Researcher: The site on this IPExxxVDY family protein from Flavobacteriia mixes aromatic rings with charges of both signs, so a binder has to cover greasy surface while finding partners for polar groups. How does an 85-residue minibinder manage both?

Target: MAIHKLADWELEEEPYILIAIHSTLEPYRMAYLLNKYLHKSFSRSIKDQDISQLAYTANYPVYKHFDQEQNAPFYLIPNKYWGIATQQPAITGLFDSNESVRVKTVLIKEYGTVDFLLKIEKDEEIFPLKKLLNSIGEIPQVISVYQVDTFKIKQQDYLIFE

Starting binder: SDIKNMTLSELREFIKEVLEKMYEIGTNDKEKLRVYMQYLEEYEKAVDQQSDDEDNEEEKEELRFLLKEVKQMNKQFIKEAEENQ

Modeller: It lays its first and third helices against the site. Every structure and outcome here is a computed prediction, with no experimental test behind it.

Researcher: The first trial is Glu59→Asp, in the binder's third helix, where Glu59 has no steady target contact. Is complex formation favoured or disfavoured?

Modeller: Disfavoured, in the prediction. Asp59 has no steady contact either, so the contacts don't explain it.

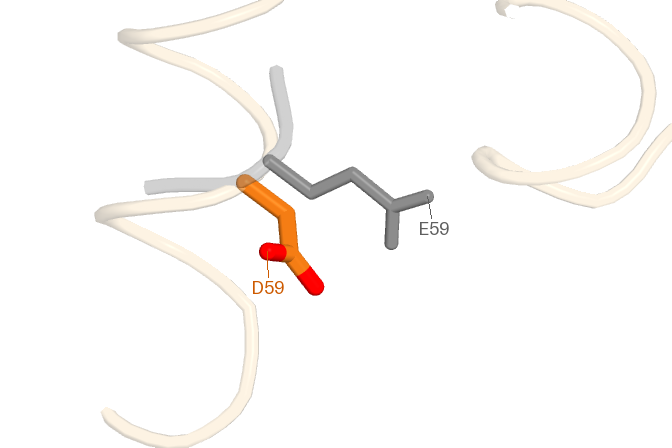
Glu59→Asp, with no target residue near enough to draw; close-ups show the old side chain gray, the new one orange and target residues blue. The close-ups each come from a single predicted structure, whose polar contacts are dashed; the discussion ignores those that don't recur across predictions.

Researcher: Nearby, binder Glu62 lies against target Arg29 and Tyr32, forming a salt bridge with the arginine. Does Glu62→Ala enhance binding?

Modeller: No, it reduces predicted binding. Alanine touches both residues but cannot form the bridge. Binder Arg12 gains a bridge to target Glu26, while binder Glu58 and Phe65 lose packing on target Tyr32 and Tyr28, respectively. Arg29 probably needs a polar partner.

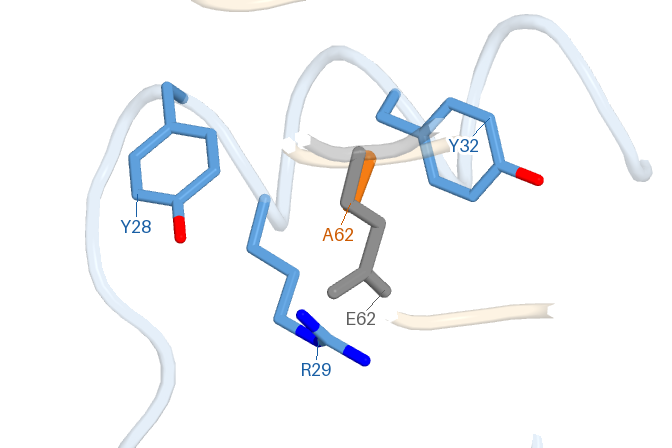
Glu62→Ala beside target Tyr28, Arg29 and Tyr32.

Researcher: In the first helix, binder Lys16 rests on target Glu26 and pairs with its charge. Which binds more tightly, Lys16→His or the current lead?

Modeller: The current lead, by a wide predicted margin. The variant has no reliable placement on the target. Histidine is shorter and mostly neutral, which likely costs the salt bridge.

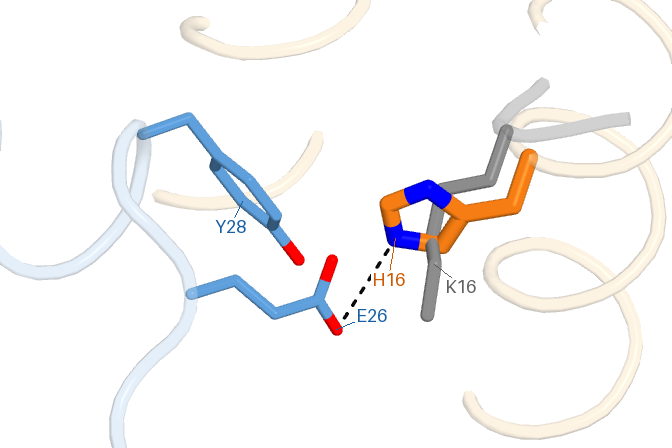
Lys16→His with target Glu26 and Tyr28.

Researcher: Binder Leu19, on the same helix, only grazes target Arg44. Explain what Leu19→Phe does.

Modeller: It severely impairs modelled binding. The ring packs against Arg44, but binder Glu20 loses its salt bridge to target Arg102. The added bulk may shift how the helix sits.

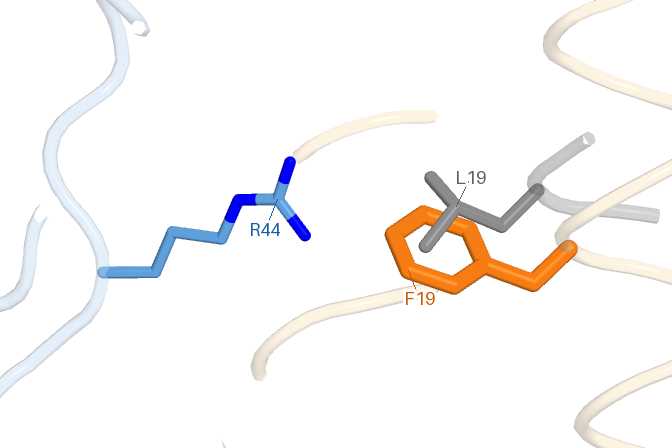
Leu19→Phe next to target Arg44.

Researcher: Further along, binder Tyr23 hydrogen-bonds to target loop residues Arg44 and Asp48, and leans on Asp48 and Asn59. Tell me plainly whether Tyr23→Lys helps or harms.

Modeller: It is predicted to harm binding. Lysine bridges to Asp48 but brings positive charge close to Arg44. Tyrosine's neutral hydroxyl, able to donate and accept hydrogen bonds, seems better suited to these oppositely charged neighbours.

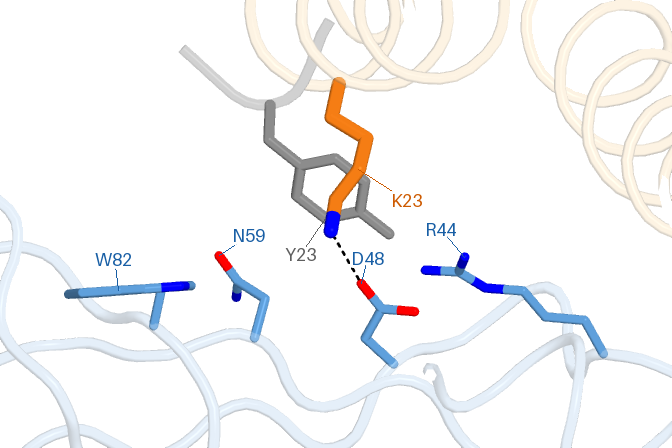
Tyr23→Lys among target Arg44, Asp48, Asn59 and Trp82.

Researcher: Tyr23→Ser replaces the same tyrosine with another hydroxyl-bearing residue. Is the complex favoured or disfavoured?

Modeller: Strongly disfavoured, by prediction. Serine holds no lasting contact with the target. Presumably the ring is needed to pack and to carry the hydroxyl far enough.

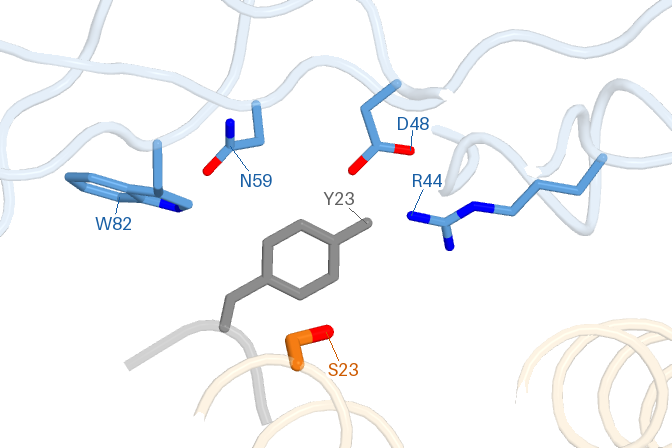
Tyr23→Ser among target Arg44, Asp48, Asn59 and Trp82.

Researcher: Binder Glu69, in the third helix, packs against target Arg44 and Tyr63, making a salt bridge to the first and a hydrogen bond to the second. Does Glu69→Asp enhance binding?

Modeller: No, predicted binding drops sharply. Aspartate still touches Arg44 but loses both polar links. The charge is the same, so the likely problem is being one carbon shorter.

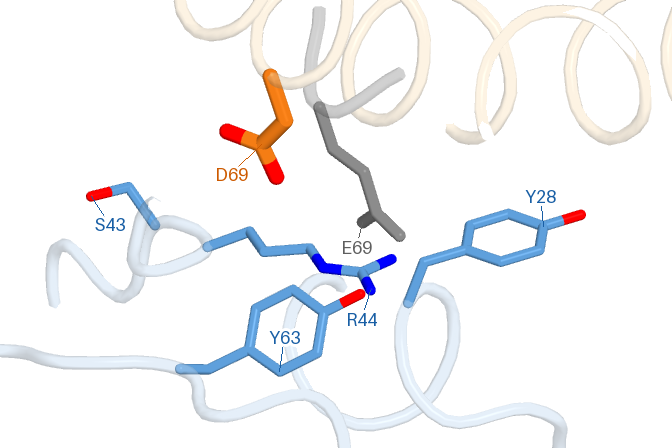
Glu69→Asp with target Tyr28, Ser43, Arg44 and Tyr63.

Researcher: Lys16→Val changes the binder's partner for target Glu26 again. Does it or the current lead bind more tightly?

Modeller: The current lead is predicted to be far tighter, and the variant's docking is uncertain. Valine offers no charge and little reach, and its branching suits helices poorly; any of these could contribute.

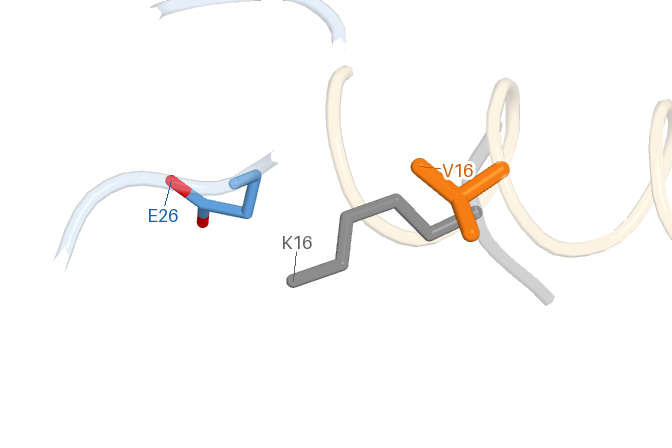
Lys16→Val near target Glu26.

Researcher: And what does Lys16→Gly do to binding, at that same salt bridge?

Modeller: It greatly impairs it in the model. Glycine makes no stable target contact. All three replacements remove a long, positive side chain, suggesting that this is what target Glu26 needs.

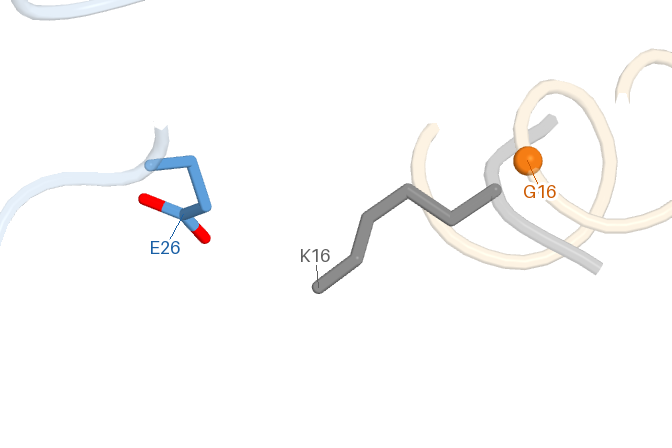
Lys16→Gly near target Glu26.

Researcher: One turn earlier, binder Arg12 just brushes target Tyr28. Does Arg12→Gln help or harm?

Modeller: It harms predicted binding, even though glutamine gains a hydrogen bond to Tyr28. That contact doesn't explain the result; losing positive charge near target Glu26 is one possibility.

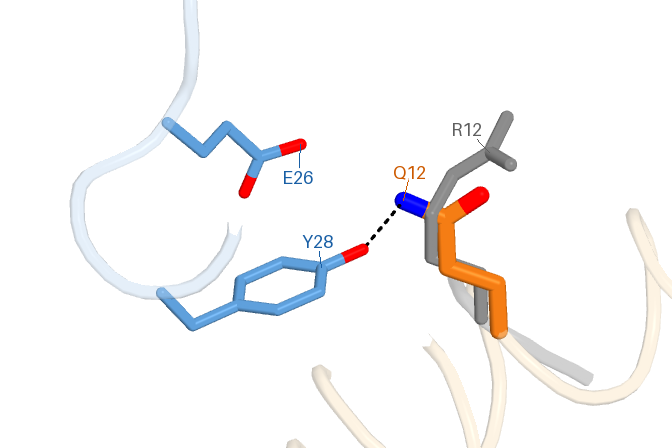
Arg12→Gln with target Glu26 and Tyr28.

Researcher: Binder Phe65, in the third helix, sits against Tyr28, Ala31 and Tyr32 on a target helix. Does Phe65→Met favour or disfavour the complex?

Modeller: It heavily disfavours the predicted complex, leaving no trustworthy binding arrangement. Methionine is hydrophobic too, but a flexible chain probably covers this patch less well than a flat ring.

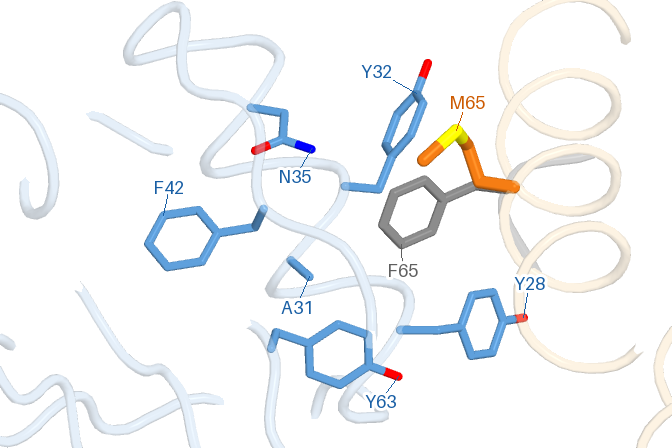
Phe65→Met, laid onto the earlier design's pose, with target Tyr28, Ala31, Tyr32, Asn35, Phe42 and Tyr63.

Researcher: Its neighbour in the binder, Leu66, also contacts target Tyr28. Does Leu66→Phe enhance binding?

Modeller: Yes, it enhances predicted binding and becomes the current lead. Phenylalanine keeps the Tyr28 contact. Elsewhere, binder Tyr23 now touches target Trp82, binder Glu24 bridges to target Arg102, and binder Glu58 packs against target Lys36. Ring against ring may seat both helices better.

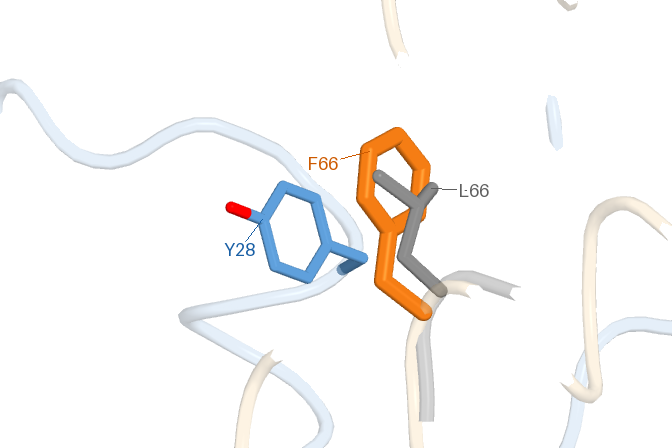
Leu66→Phe against target Tyr28.

Researcher: Then Phe66→Met replaces that new ring facing target Tyr28. Which binds more tightly, this variant or the current lead?

Modeller: The current lead, and by a lot in the prediction. Methionine still meets Tyr28, but binder Glu69 loses its bridge to target Arg44, and binder Glu58 and Gln72 lose packing on target Lys36 and Ile46, respectively. Shape appears to matter beyond hydrophobicity.

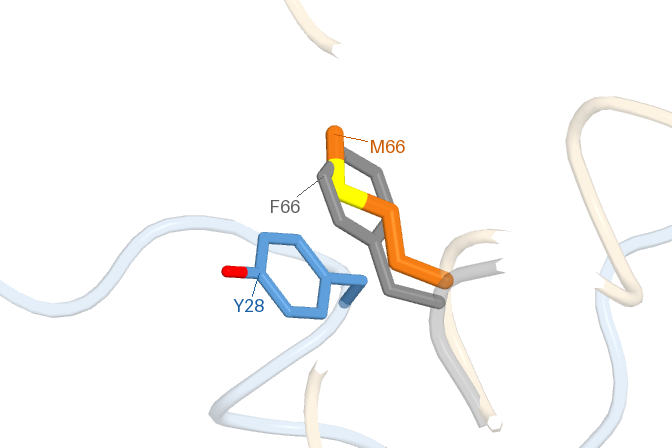
Phe66→Met against target Tyr28.

Researcher: In the current lead, binder Glu62 still bridges to target Arg29 and lies on target Tyr32. Explain the effect of Glu62→Asp.

Modeller: It badly impairs predicted binding, and no dependable pose emerges. The shorter acid may be unable to serve both neighbours, so charge alone seems insufficient.

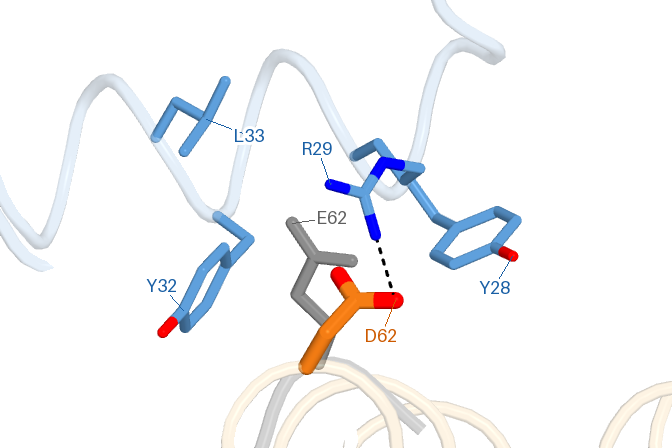
Glu62→Asp with target Tyr28, Arg29, Tyr32 and Leu33.

Researcher: Glu62→Gln puts an amide between those same target residues. Does it help or harm?

Modeller: It helps predicted binding and joins Phe66 in the current lead. Glutamine hydrogen-bonds to target Arg29 and stays on Tyr32. Binder Glu59 now supplies a salt bridge to Arg29, though binder Glu58 loses its packing on target Lys36. Given alanine and aspartate, I infer that position 62 needs length and a polar tip, with charge optional.

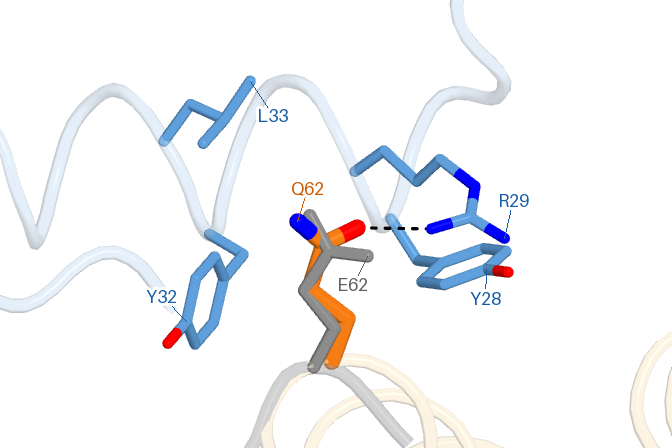
Glu62→Gln with target Tyr28, Arg29, Tyr32 and Leu33.

Researcher: Glu69→Gln makes that substitution where the binder links target Arg44 and Tyr63. Is complex formation favoured or disfavoured?

Modeller: Strongly disfavoured in the model, which cannot place the variant with confidence. Together with the aspartate trial, this suggests that position 69 needs both glutamate's charge and its reach.

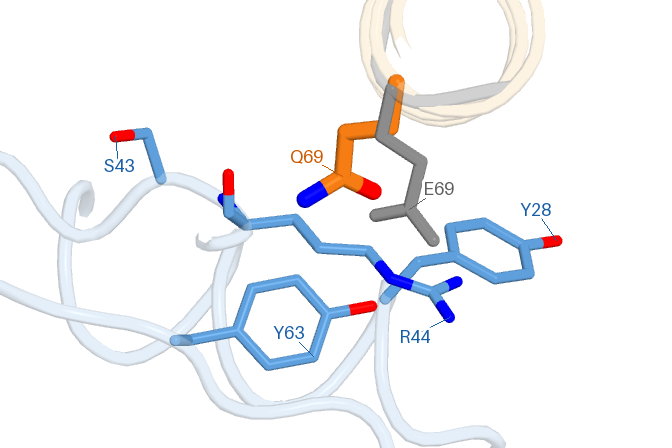
Glu69→Gln, laid onto the earlier design's pose, with target Tyr28, Ser43, Arg44 and Tyr63.

Researcher: Binder Tyr23 now contacts target Trp82 as well as Arg44, Asp48 and Asn59. Does Tyr23→Glu enhance binding?

Modeller: No, it greatly reduces predicted binding. Glutamate bridges to target Arg44, hydrogen-bonds to target Tyr81 and still touches Trp82, but sits near Asp48's negative charge. Binder Met73 also loses contact with target Ile46. As with lysine, attracting one neighbour likely means repelling the other.

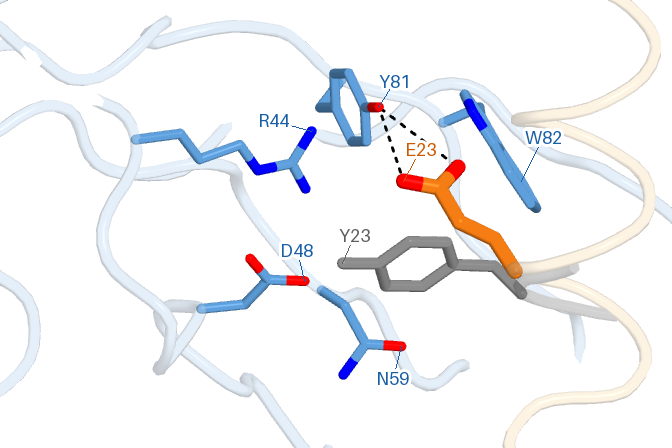
Tyr23→Glu among target Arg44, Asp48, Asn59, Tyr81 and Trp82.

Researcher: Which design comes out best overall?

Modeller: Glu62→Gln/Leu66→Phe, which has a confidently modelled interface and is predicted to bind far better than the starting design.

Final binder: SDIKNMTLSELREFIKEVLEKMYEIGTNDKEKLRVYMQYLEEYEKAVDQQSDDEDNEEEKEQLRFFLKEVKQMNKQFIKEAEENQ

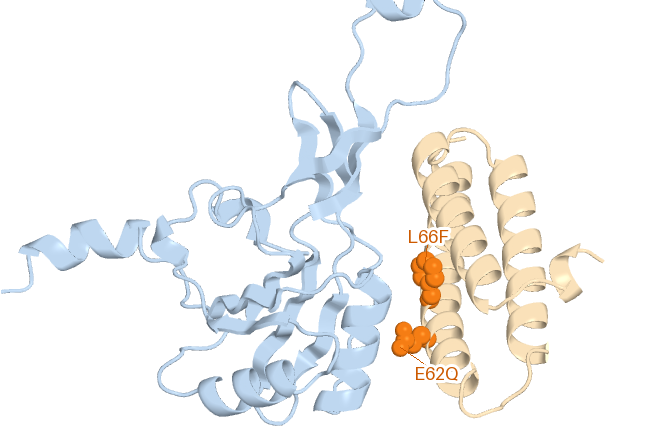
The whole final complex, with the target pale blue, the binder pale orange and side chains that differ from the start as orange spheres.

Researcher: So what does this target want from a binder?

Modeller: The predictions favour aromatic rings at binder positions 65 and 66, covering target Tyr28, Ala31 and Tyr32, surrounded by polar side chains long enough to reach their partners. That means Lys16 for target Glu26, Glu69 for target Arg44 and Tyr63, and Gln62 for target Arg29, backed by binder Glu59. Binder Tyr23 suits the mixed charges of target Arg44 and Asp48, and Arg12 is preferred to glutamine.

Binder Glu20 and Glu24 also pair with target Arg102, Glu58 pairs with target Lys36, and Gln72, Met73 and Gln76 cover target Ile46, though none of these was varied.

The predictions argue against shortening the binder's glutamates at 59, 62 or 69, removing the charge at 16 or 69, putting methionine at 65 or 66, enlarging Leu19 to phenylalanine, or placing a charged or tiny side chain at 23.